Student: The target is bacterial flavodoxin: MTGIFFGSTTGTTESVANQIAQELGISSTDIHNVSETPVEATDKYDCLLLGSSTWGCGELQDDWYDFIKSLKSQNLNGKKVGIFGCGDSESYPDTFCDAVGLIYDELSENGCNFIGSFEPKDYTVTDSLICKNGKFVGLAIDDCNESSQKVSERIHEWCNLIKKEIE

The starting design is an 87-residue minibinder: MKEIVKGEMYIIVNGETRKLILYLEKYGENEKGPLYEVKVATNNKRPKRALEFVVENGKPKLLFKDQDVKKELAKEIIKLFKEIGAF

This is the structural model for those sequences.
């Protein structure tokens, strides 16, 4: 039913993907690394959770460029799509978690129903591509600047939101 | 002619080992000392700039890290290259 697709270089986004799967009861066989997964694997899922860290000057994680291009050519009508990512708000305030916003923008005309949007209340940076009309369009993890306890709280709260939106 | 030093390190993600391929290069010098850049790659992907540091009086000091690179990981990478004698 729900599949997780992530791109990760240094392991942080992969760790977040596994924590989301644990919270939502998603099997390890439904967690996919986009670097080694054909886009057709998305066909069997009614809900896609898509994860990318942000690199450089607000870029997708490197493995995502080919995968998003292929995914964008697909009809995602009726699928639910949640997006998550990692960034560094202190060192990169202008591009904090831009990859989440980029994935959102790339899929905005593919017929999918985006889930997991929320009003950011305790974030110091709310002015990057992840923020649209006063809401974050996906989960933003600030692992460089927040405790592991705070990161876990953000993942837990987002998963509770997603559970309601899936059903 | 610039010399590139290759390193490898392993990280643990959800109980599983992941390999990072690292490339160190001296790219300049400032008033404090030599300047180094480290690029990271996984699998056969083109390496991406992960961090930069200066060696001042024999001590490495971090100058830059990419948004996806935590300070702790940057320190471990620099330690790896120091231990193999790259600087």
């Amino acid at each position: 039913m729900t599949g997780i697709f992530f791109g990760s270089t240094t392991g942080t986004t992969e760790s977040v993907a596994n924590q989301i799967a644990q919270e939502l009861g998603i099997s390890s066989t439904d967690i996919h690394n986009v670097s080694e997964t054909p886009v057709e694997a998305t066909d069997k899922y009614d809900c896609l959770l898509l994860g990318s860290s942000t690199w450089g000057c607000g870029e997708l994680q490197d493995d995502w460029y080919d995968f998003i291009k292929s995914l964008k050519s697909q009809n995602l009508n009726g699928k639910k799509v949640g997006i998550f990512g990692c960034g560094d708000s202190e060192s990169y305030p202008d591009t904090f978690c831009d990859a989440v916003g980029l994935i959102y923008d790339e899929l905005s005309e593919n017929g999918c129903n985006f889930i997991g949007s929320f009003e950011p209340k305790d974030y110091t940076v709310t002015d990057s591509l992840i923020c649209k009309n006063g809401k974050f369009v996906g989960l933003a993890i600030d692992d460089c600047n927040e405790s592991s306890q705070k990161v876990s709280e953000r993942i837990h709260e987002w998963c509770n939101l997603i559970k309601k939106e899936i059903e | 002619m610039k010399e590139i030093v290759k390193g490898e390190m392993y990280i643990i993600v959800n109980g599983e080992t992941r390999k990072l391929i690292l490339y160190l290069e001296k790219y300049g010098e400032n008033e404090k000392g030599p300047l180094y850049e480290v690029k990271v790659a996984t699998n056969n992907k083109r390496p991406k700039r992960a961090l930069e540091f200066v060696v001042e009086n024999g001590k490495p000091k971090l100058l830059f890290k990419d948004q996806d690179v935590k300070k702790e990981l940057a320190k471990e990478i620099i330690k790896l290259f120091k231990e193999i004698g790259a600087f």

Where do they meet?

Tutor: The binder covers the target's loop around Thr9 and Thr10, the stretch around Trp55, and the loop carrying Asp88 and Tyr92. Acidic target residues, including Glu14, Asp62 and Asp63, also line the site. All structures and binding outcomes here are computed estimates, untested by experiment.

Student: True or false: changing binder Lys48→Tyr strengthens binding.

Tutor: False; predicted binding gets weaker. Both side chains rest against target Trp55 and Asp62, but lysine's salt bridge to Asp62 becomes a hydrogen bond. Either the lost charge or the ring's bulk could be responsible. The start remains the parent sequence, the best so far, on which each trial builds.

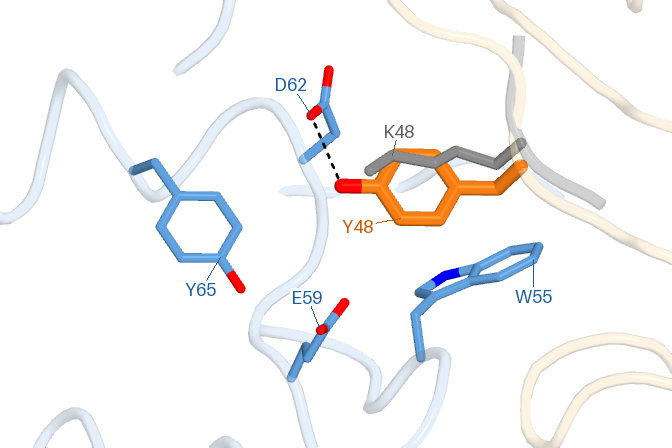
Lys48→Tyr near target Trp55, Glu59, Asp62 and Tyr65, with the old side chain gray, the new one orange and target residues blue. Dashes in these pictures mark polar contacts in a single prediction; some don't hold up in repeat predictions, and the text doesn't count them.

Student: Explain briefly how Lys61→Val changes binding.

Tutor: It leaves predicted binding about as is. Neither residue makes steady contact with the target from this binder strand, and the change is not kept.

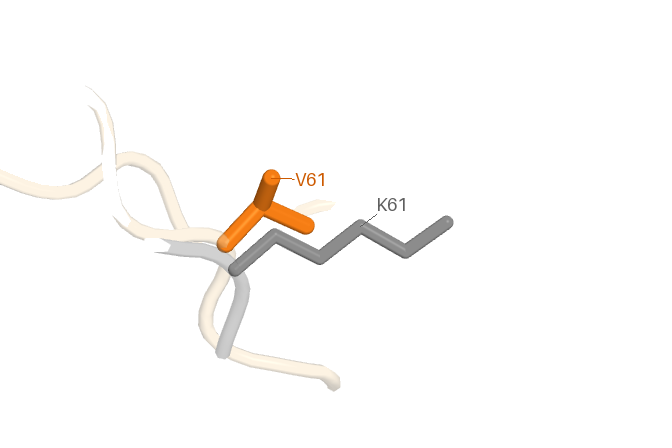
Lys61→Val, with no target residue close enough to draw.

Student: What's the likely effect of Val13→Thr, Asn14→Thr, Lys45→Glu and Phe64→Tyr together?

Tutor: Likely a large loss in modelled binding. Binder Thr13 hydrogen-bonds to target Glu14 but gives up valine's packing on Gly11 and Ser15. Binder position 14 loses its hydrogen bond to target Asn18, and position 45 its salt bridge to target Asp63, which glutamate may repel. A new hydrogen bond from binder Tyr64 to target Tyr92 apparently cannot compensate, though no single change can be blamed.

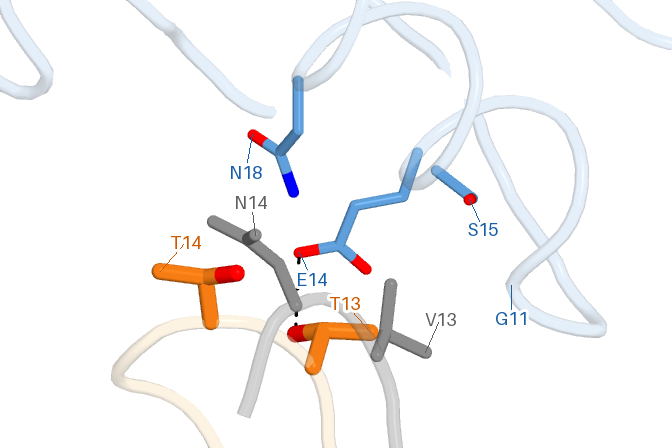
Val13→Thr and Asn14→Thr beside target Gly11, Glu14, Ser15 and Asn18.

Student: Tell me whether Lys6→Leu, Arg18→Lys, Phe64→Lys and Val69→Leu leave binding better or worse than the parent sequence's.

Tutor: Better, by prediction, and all four are carried forward. Binder Lys64 now lies against target Trp55, and binder Leu69 against target Thr10, where their predecessors only grazed the target. Binder Lys18 preserves the salt bridge to target Glu14, while position 6 still has no steady contact. The whole binder also shifts, gaining some contacts and losing others, so the credit belongs to the set.

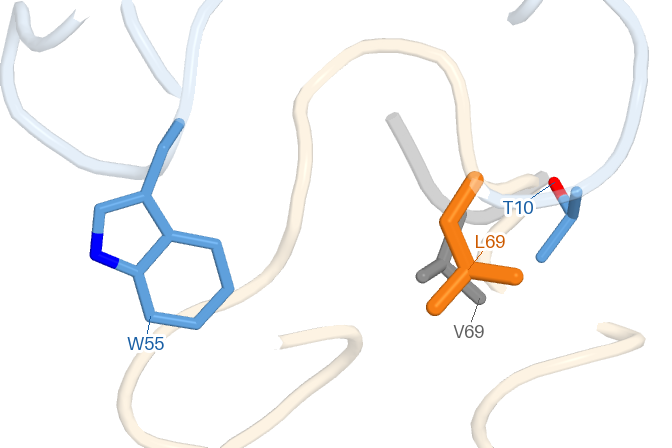
Val69→Leu beside target Thr10 and Trp55.

Student: Does Lys48→Ala bring about stronger binding than the new parent sequence has?

Tutor: Yes, stronger binding is predicted, and alanine is kept. It gives up a salt bridge to target Asp63 but still touches Thr9 and Asp62, while binder Asn14 regains a hydrogen bond to target Asn18. Since tyrosine fares worse here, albeit in the earlier pose, small size may matter more than charge.

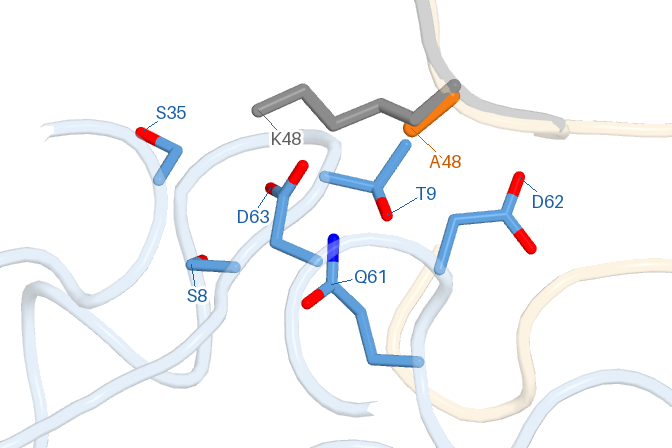
Lys48→Ala near target Thr9, Asp62 and Asp63.

Student: Assess whether Arg49→Tyr, Ala50→Tyr and Lys65→Trp damage binding.

Tutor: They do; predicted binding suffers badly. In the parent sequence, binder Arg49 forms salt bridges with target Glu59 and Asp62, binder Lys65 pairs with target Asp88, and binder Ala50 hardly reaches the target. The variant cannot be placed reliably, so its contacts are unknown. Trading positive charges for bulky rings plausibly suits this acidic surface poorly.

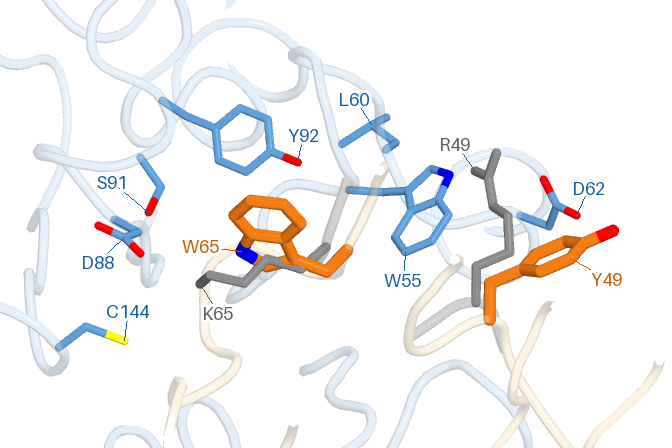
Lys65→Trp and Arg49→Tyr with target Trp55, Asp62, Asp88 and Tyr92.

Student: True or false: Ile11→Ala, Val13→Tyr and Arg46→Lys strengthen binding.

Tutor: False; computed binding gets weaker. Binder Tyr13 adds hydrogen bonds to target Thr12 and the Thr10 backbone. However, binder Ala11 loses isoleucine's packing on target Thr10, and binder Lys46 lacks arginine's salt bridge to target Asp66. Those losses may outweigh the additions.

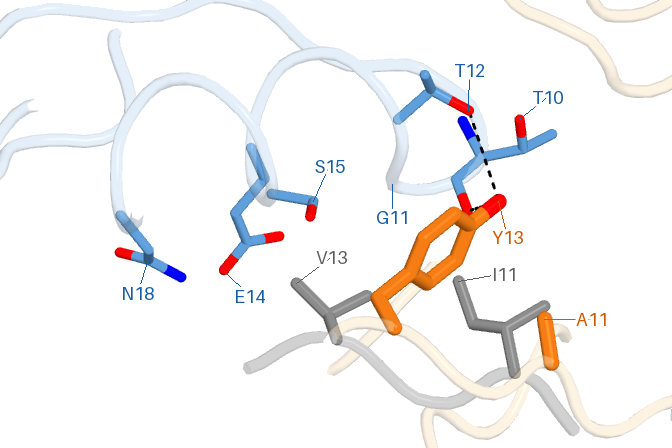
Val13→Tyr and Ile11→Ala near target Thr10, Gly11, Thr12 and Ser15.

Student: Explain how Glu52→Phe, Lys65→Tyr, Asp66→Glu and Gln67→Leu change binding.

Tutor: They sharply erode predicted binding. Binder Leu67 packs much as glutamine does, but its nonpolar side chain cannot supply the hydrogen bonds to target Gly56, Asp88 and Thr95. Binder Tyr65 replaces the salt bridge to target Asp88 with a hydrogen bond. Binder Glu66 still bonds to target Thr9 and Ser53, and binder Phe52 still meets target Trp55. Losing glutamine's network is a plausible cause, but this trial does not isolate it.

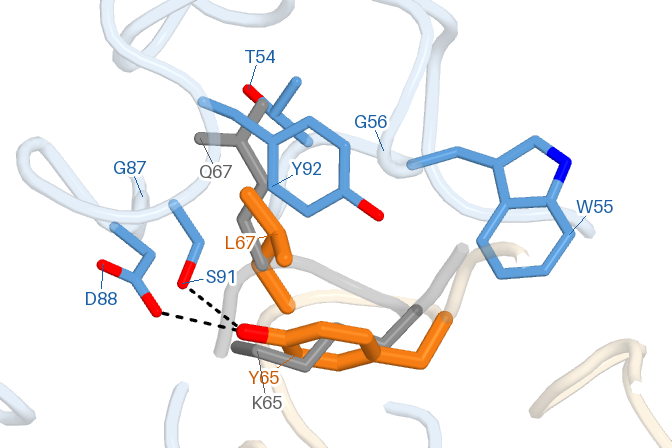
Gln67→Leu and Lys65→Tyr among target Thr54, Gly56, Asp88 and Tyr92.

Student: What's the likely effect of Asn14→Trp, Glu52→Met, Lys65→Leu and Asp66→His?

Tutor: Likely no real change in modelled binding, so the parent sequence stays. Binder Trp14 leaves target Asn18 for a patch including Val16, Val151 and Ile155. Binder His66 retains the hydrogen bonds to target Thr9 and Ser53 and packs more widely, while binder Met52 stays on target Trp55. Binder Leu65 keeps its backbone bonds but loses the salt bridge to target Asp88. Gains and losses may cancel.

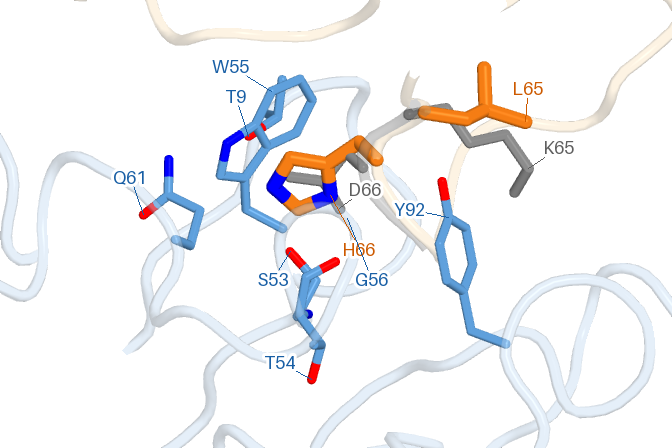
Asp66→His and Lys65→Leu near target Thr9, Ser53, Trp55 and Tyr92.

Student: Tell me whether Gly7→Ala leaves binding better or worse.

Tutor: Neither; predicted binding looks about equal. This binder strand position has no lasting target contact with or without the methyl group, and glycine stays.

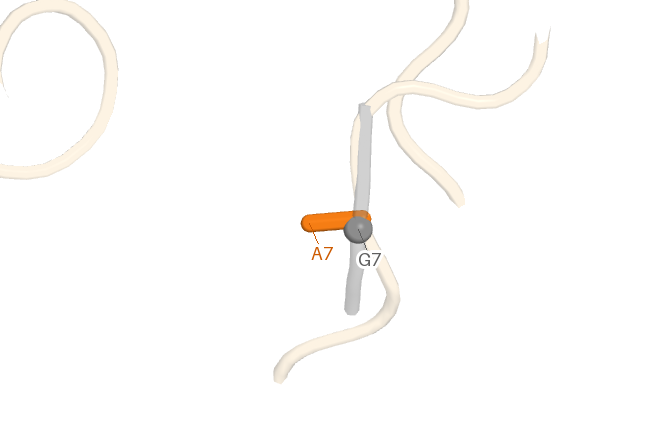
Gly7→Ala, with no target residue near enough to show.

Student: Do Pro47→Asn, Leu51→Trp and Asp68→Phe bring about stronger binding?

Tutor: No, predicted binding weakens greatly. In the parent sequence, binder Pro47 and Leu51 only brush the target, whereas binder Asp68 nestles against target Thr12, Ser53 and Cys86 and hydrogen-bonds to Thr13. A phenyl ring may not suit that polar niche, but with several changes and no dependable model of the complex, that is conjecture.

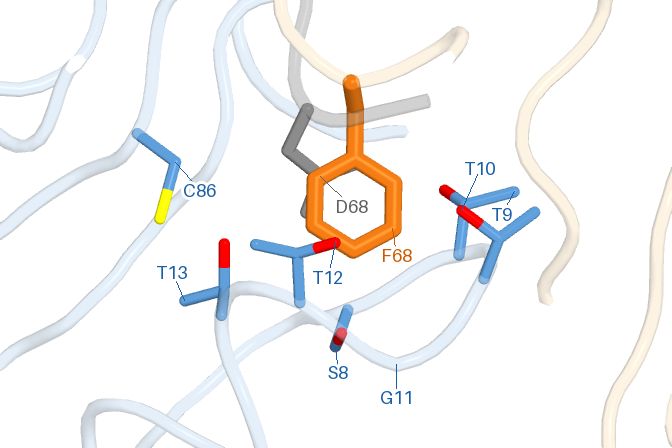
Asp68→Phe laid onto the parent sequence's pose, near target Thr10, Thr12, Thr13 and Cys86.

Student: Assess whether Asp68→Leu alone damages binding.

Tutor: It does; computed binding suffers severely. Leucine still fits against target Thr12, Ser53 and Cys86, but the hydrogen bonds to Thr12 and Thr13 vanish, as do some contacts from binder Ile11, Val13 and Asn14. Those target threonines begin a helix, where exposed backbone NH groups typically welcome a carboxylate. Filling the space is apparently not enough.

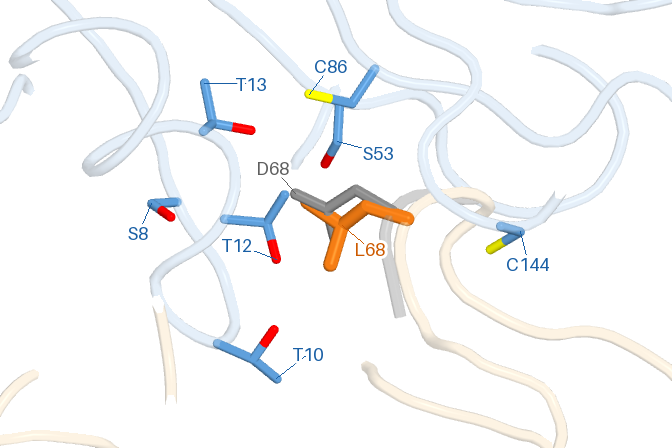
Asp68→Leu among target Thr12, Thr13, Ser53 and Cys86.

Student: True or false: Glu52→Trp strengthens binding.

Tutor: False; predicted binding gets far weaker. Either side chain leans on target Trp55, so the local contacts don't explain the drop. Elsewhere, binder Val13 loses target Glu14 and binder Asn14 loses target Asn18, hinting that the large ring disturbs how the binder sits.

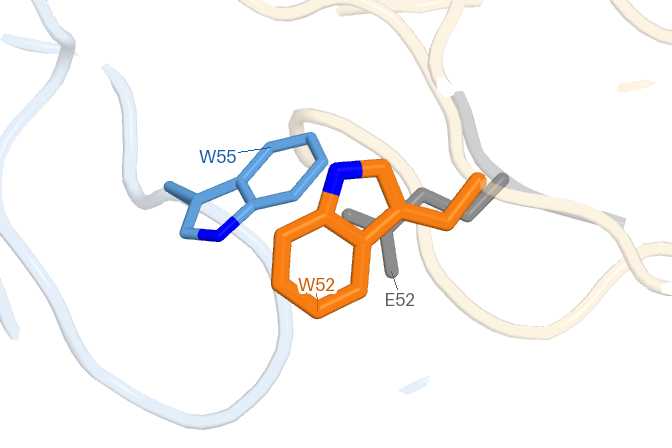
Glu52→Trp beside target Trp55.

Student: Explain how binder Asp66→Tyr changes binding.

Tutor: It heavily erodes modelled binding. Tyrosine packs more widely and hydrogen-bonds to target Asp62, but forfeits aspartate's bonds to target Thr9 and Ser53. Histidine preserves those in the set that comes out level, suggesting they matter more than extra packing. Glutamate preserves them too, so its set may suffer from the accompanying changes.

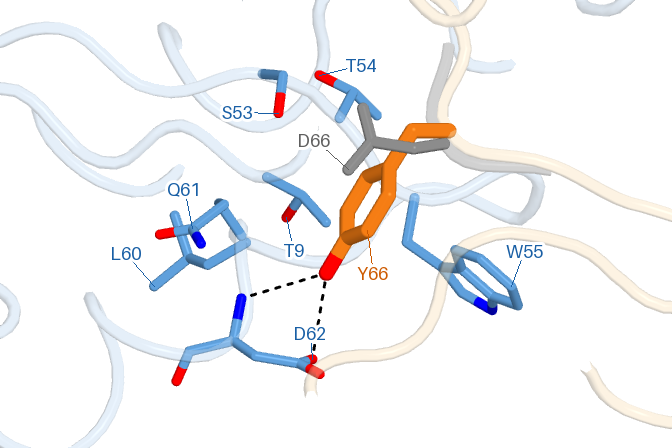
Asp66→Tyr near target Thr9, Ser53, Trp55 and Asp62.

Student: What's the likely effect of Glu16→Arg, Asn44→Pro and Pro47→Lys?

Tutor: Likely a gain in predicted binding, and all three join the parent sequence. Direct contacts don't explain it: before and after, binder positions 16 and 44 have no steady partner, and 47 only grazes target Asp62. Elsewhere, binder Lys18 settles on target Thr10 and Gly11 as binder Ile11 and Val13 lose their packing, and binder Thr42 gains a backbone hydrogen bond to target Ser35. Added positive charge or a reshaped loop might help.

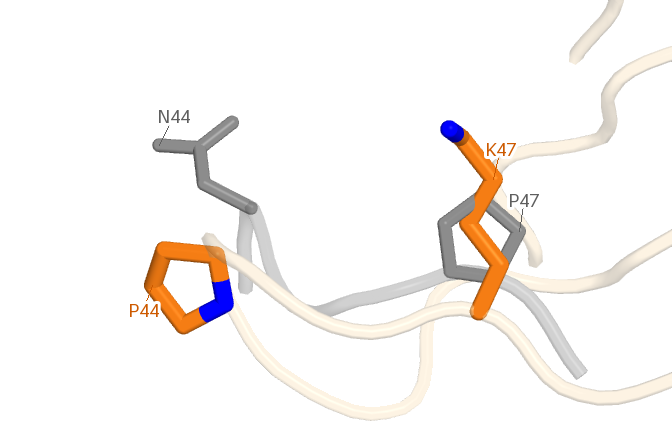
Pro47→Lys and Asn44→Pro, with no target residue close enough to draw.

Student: Tell me whether Arg46→His, Leu63→Thr, Gln67→Trp and Asp68→Leu leave binding better or worse.

Tutor: Far worse, by prediction, and no trustworthy bound arrangement emerges. Binder Leu63 only skims target Tyr92, but the other changes remove the arginine that pairs with target Asp66 and the hydrogen-bonding side chains of binder Gln67 and Asp68. Asp68→Leu is very costly alone in the previous parent sequence, so it probably contributes.

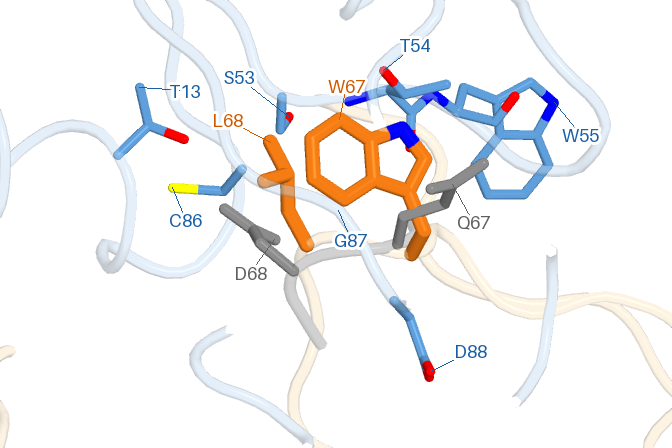
Gln67→Trp and Asp68→Leu laid onto the parent sequence's pose, near target Thr13, Ser53, Thr54 and Asp88.

Student: Which design is best overall?

Tutor: The one carrying Lys6→Leu, Glu16→Arg, Arg18→Lys, Asn44→Pro, Pro47→Lys, Lys48→Ala, Phe64→Lys and Val69→Leu. It is predicted to bind far better than the start, with a confidently modelled interface.

Its sequence is: MKEIVLGEMYIIVNGRTKKLILYLEKYGENEKGPLYEVKVATNPKRKARALEFVVENGKPKLLKKDQDLKKELAKEIIKLFKEIGAF

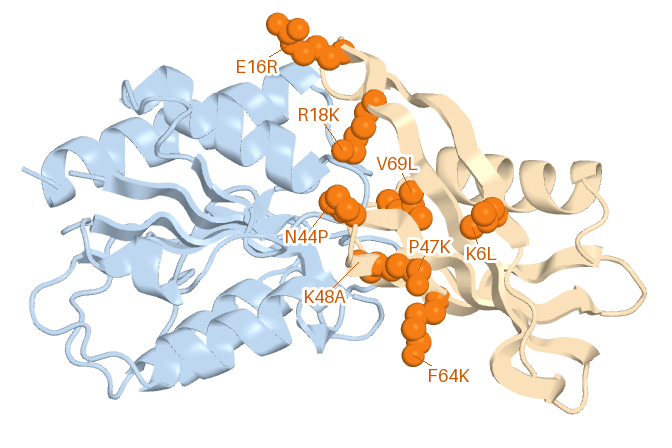
The final complex, with the target pale blue, the binder pale orange and side chains that differ from the start as orange spheres.

Student: So what does this target want from a binder?

Tutor: The predictions favor a polar loop at the center. Binder Asp66 hydrogen-bonds to target Thr9 and Ser53, binder Gln67 to the target backbone around Gly56, Asp88 and Thr95, and binder Asp68 to target Thr12 and Thr13. Single changes support both aspartates, while the case for glutamine rests on combined changes.

Around that loop, they favor positive side chains facing acids: binder Lys18, Arg46, Arg49, Lys65 and Lys70 meet target Glu14, Asp66, Asp62, Asp88 and Asp143, respectively. Binder position 48 is an exception, doing better with a small alanine. Binder Leu69 and Lys64 supply packing on target Thr10 and Trp55.

They disfavor bulky aromatics at binder positions 48, 52 and 66, and hydrophobic replacements for binder Asp68. Extra packing does not appear to repay the loss of the loop's hydrogen bonds.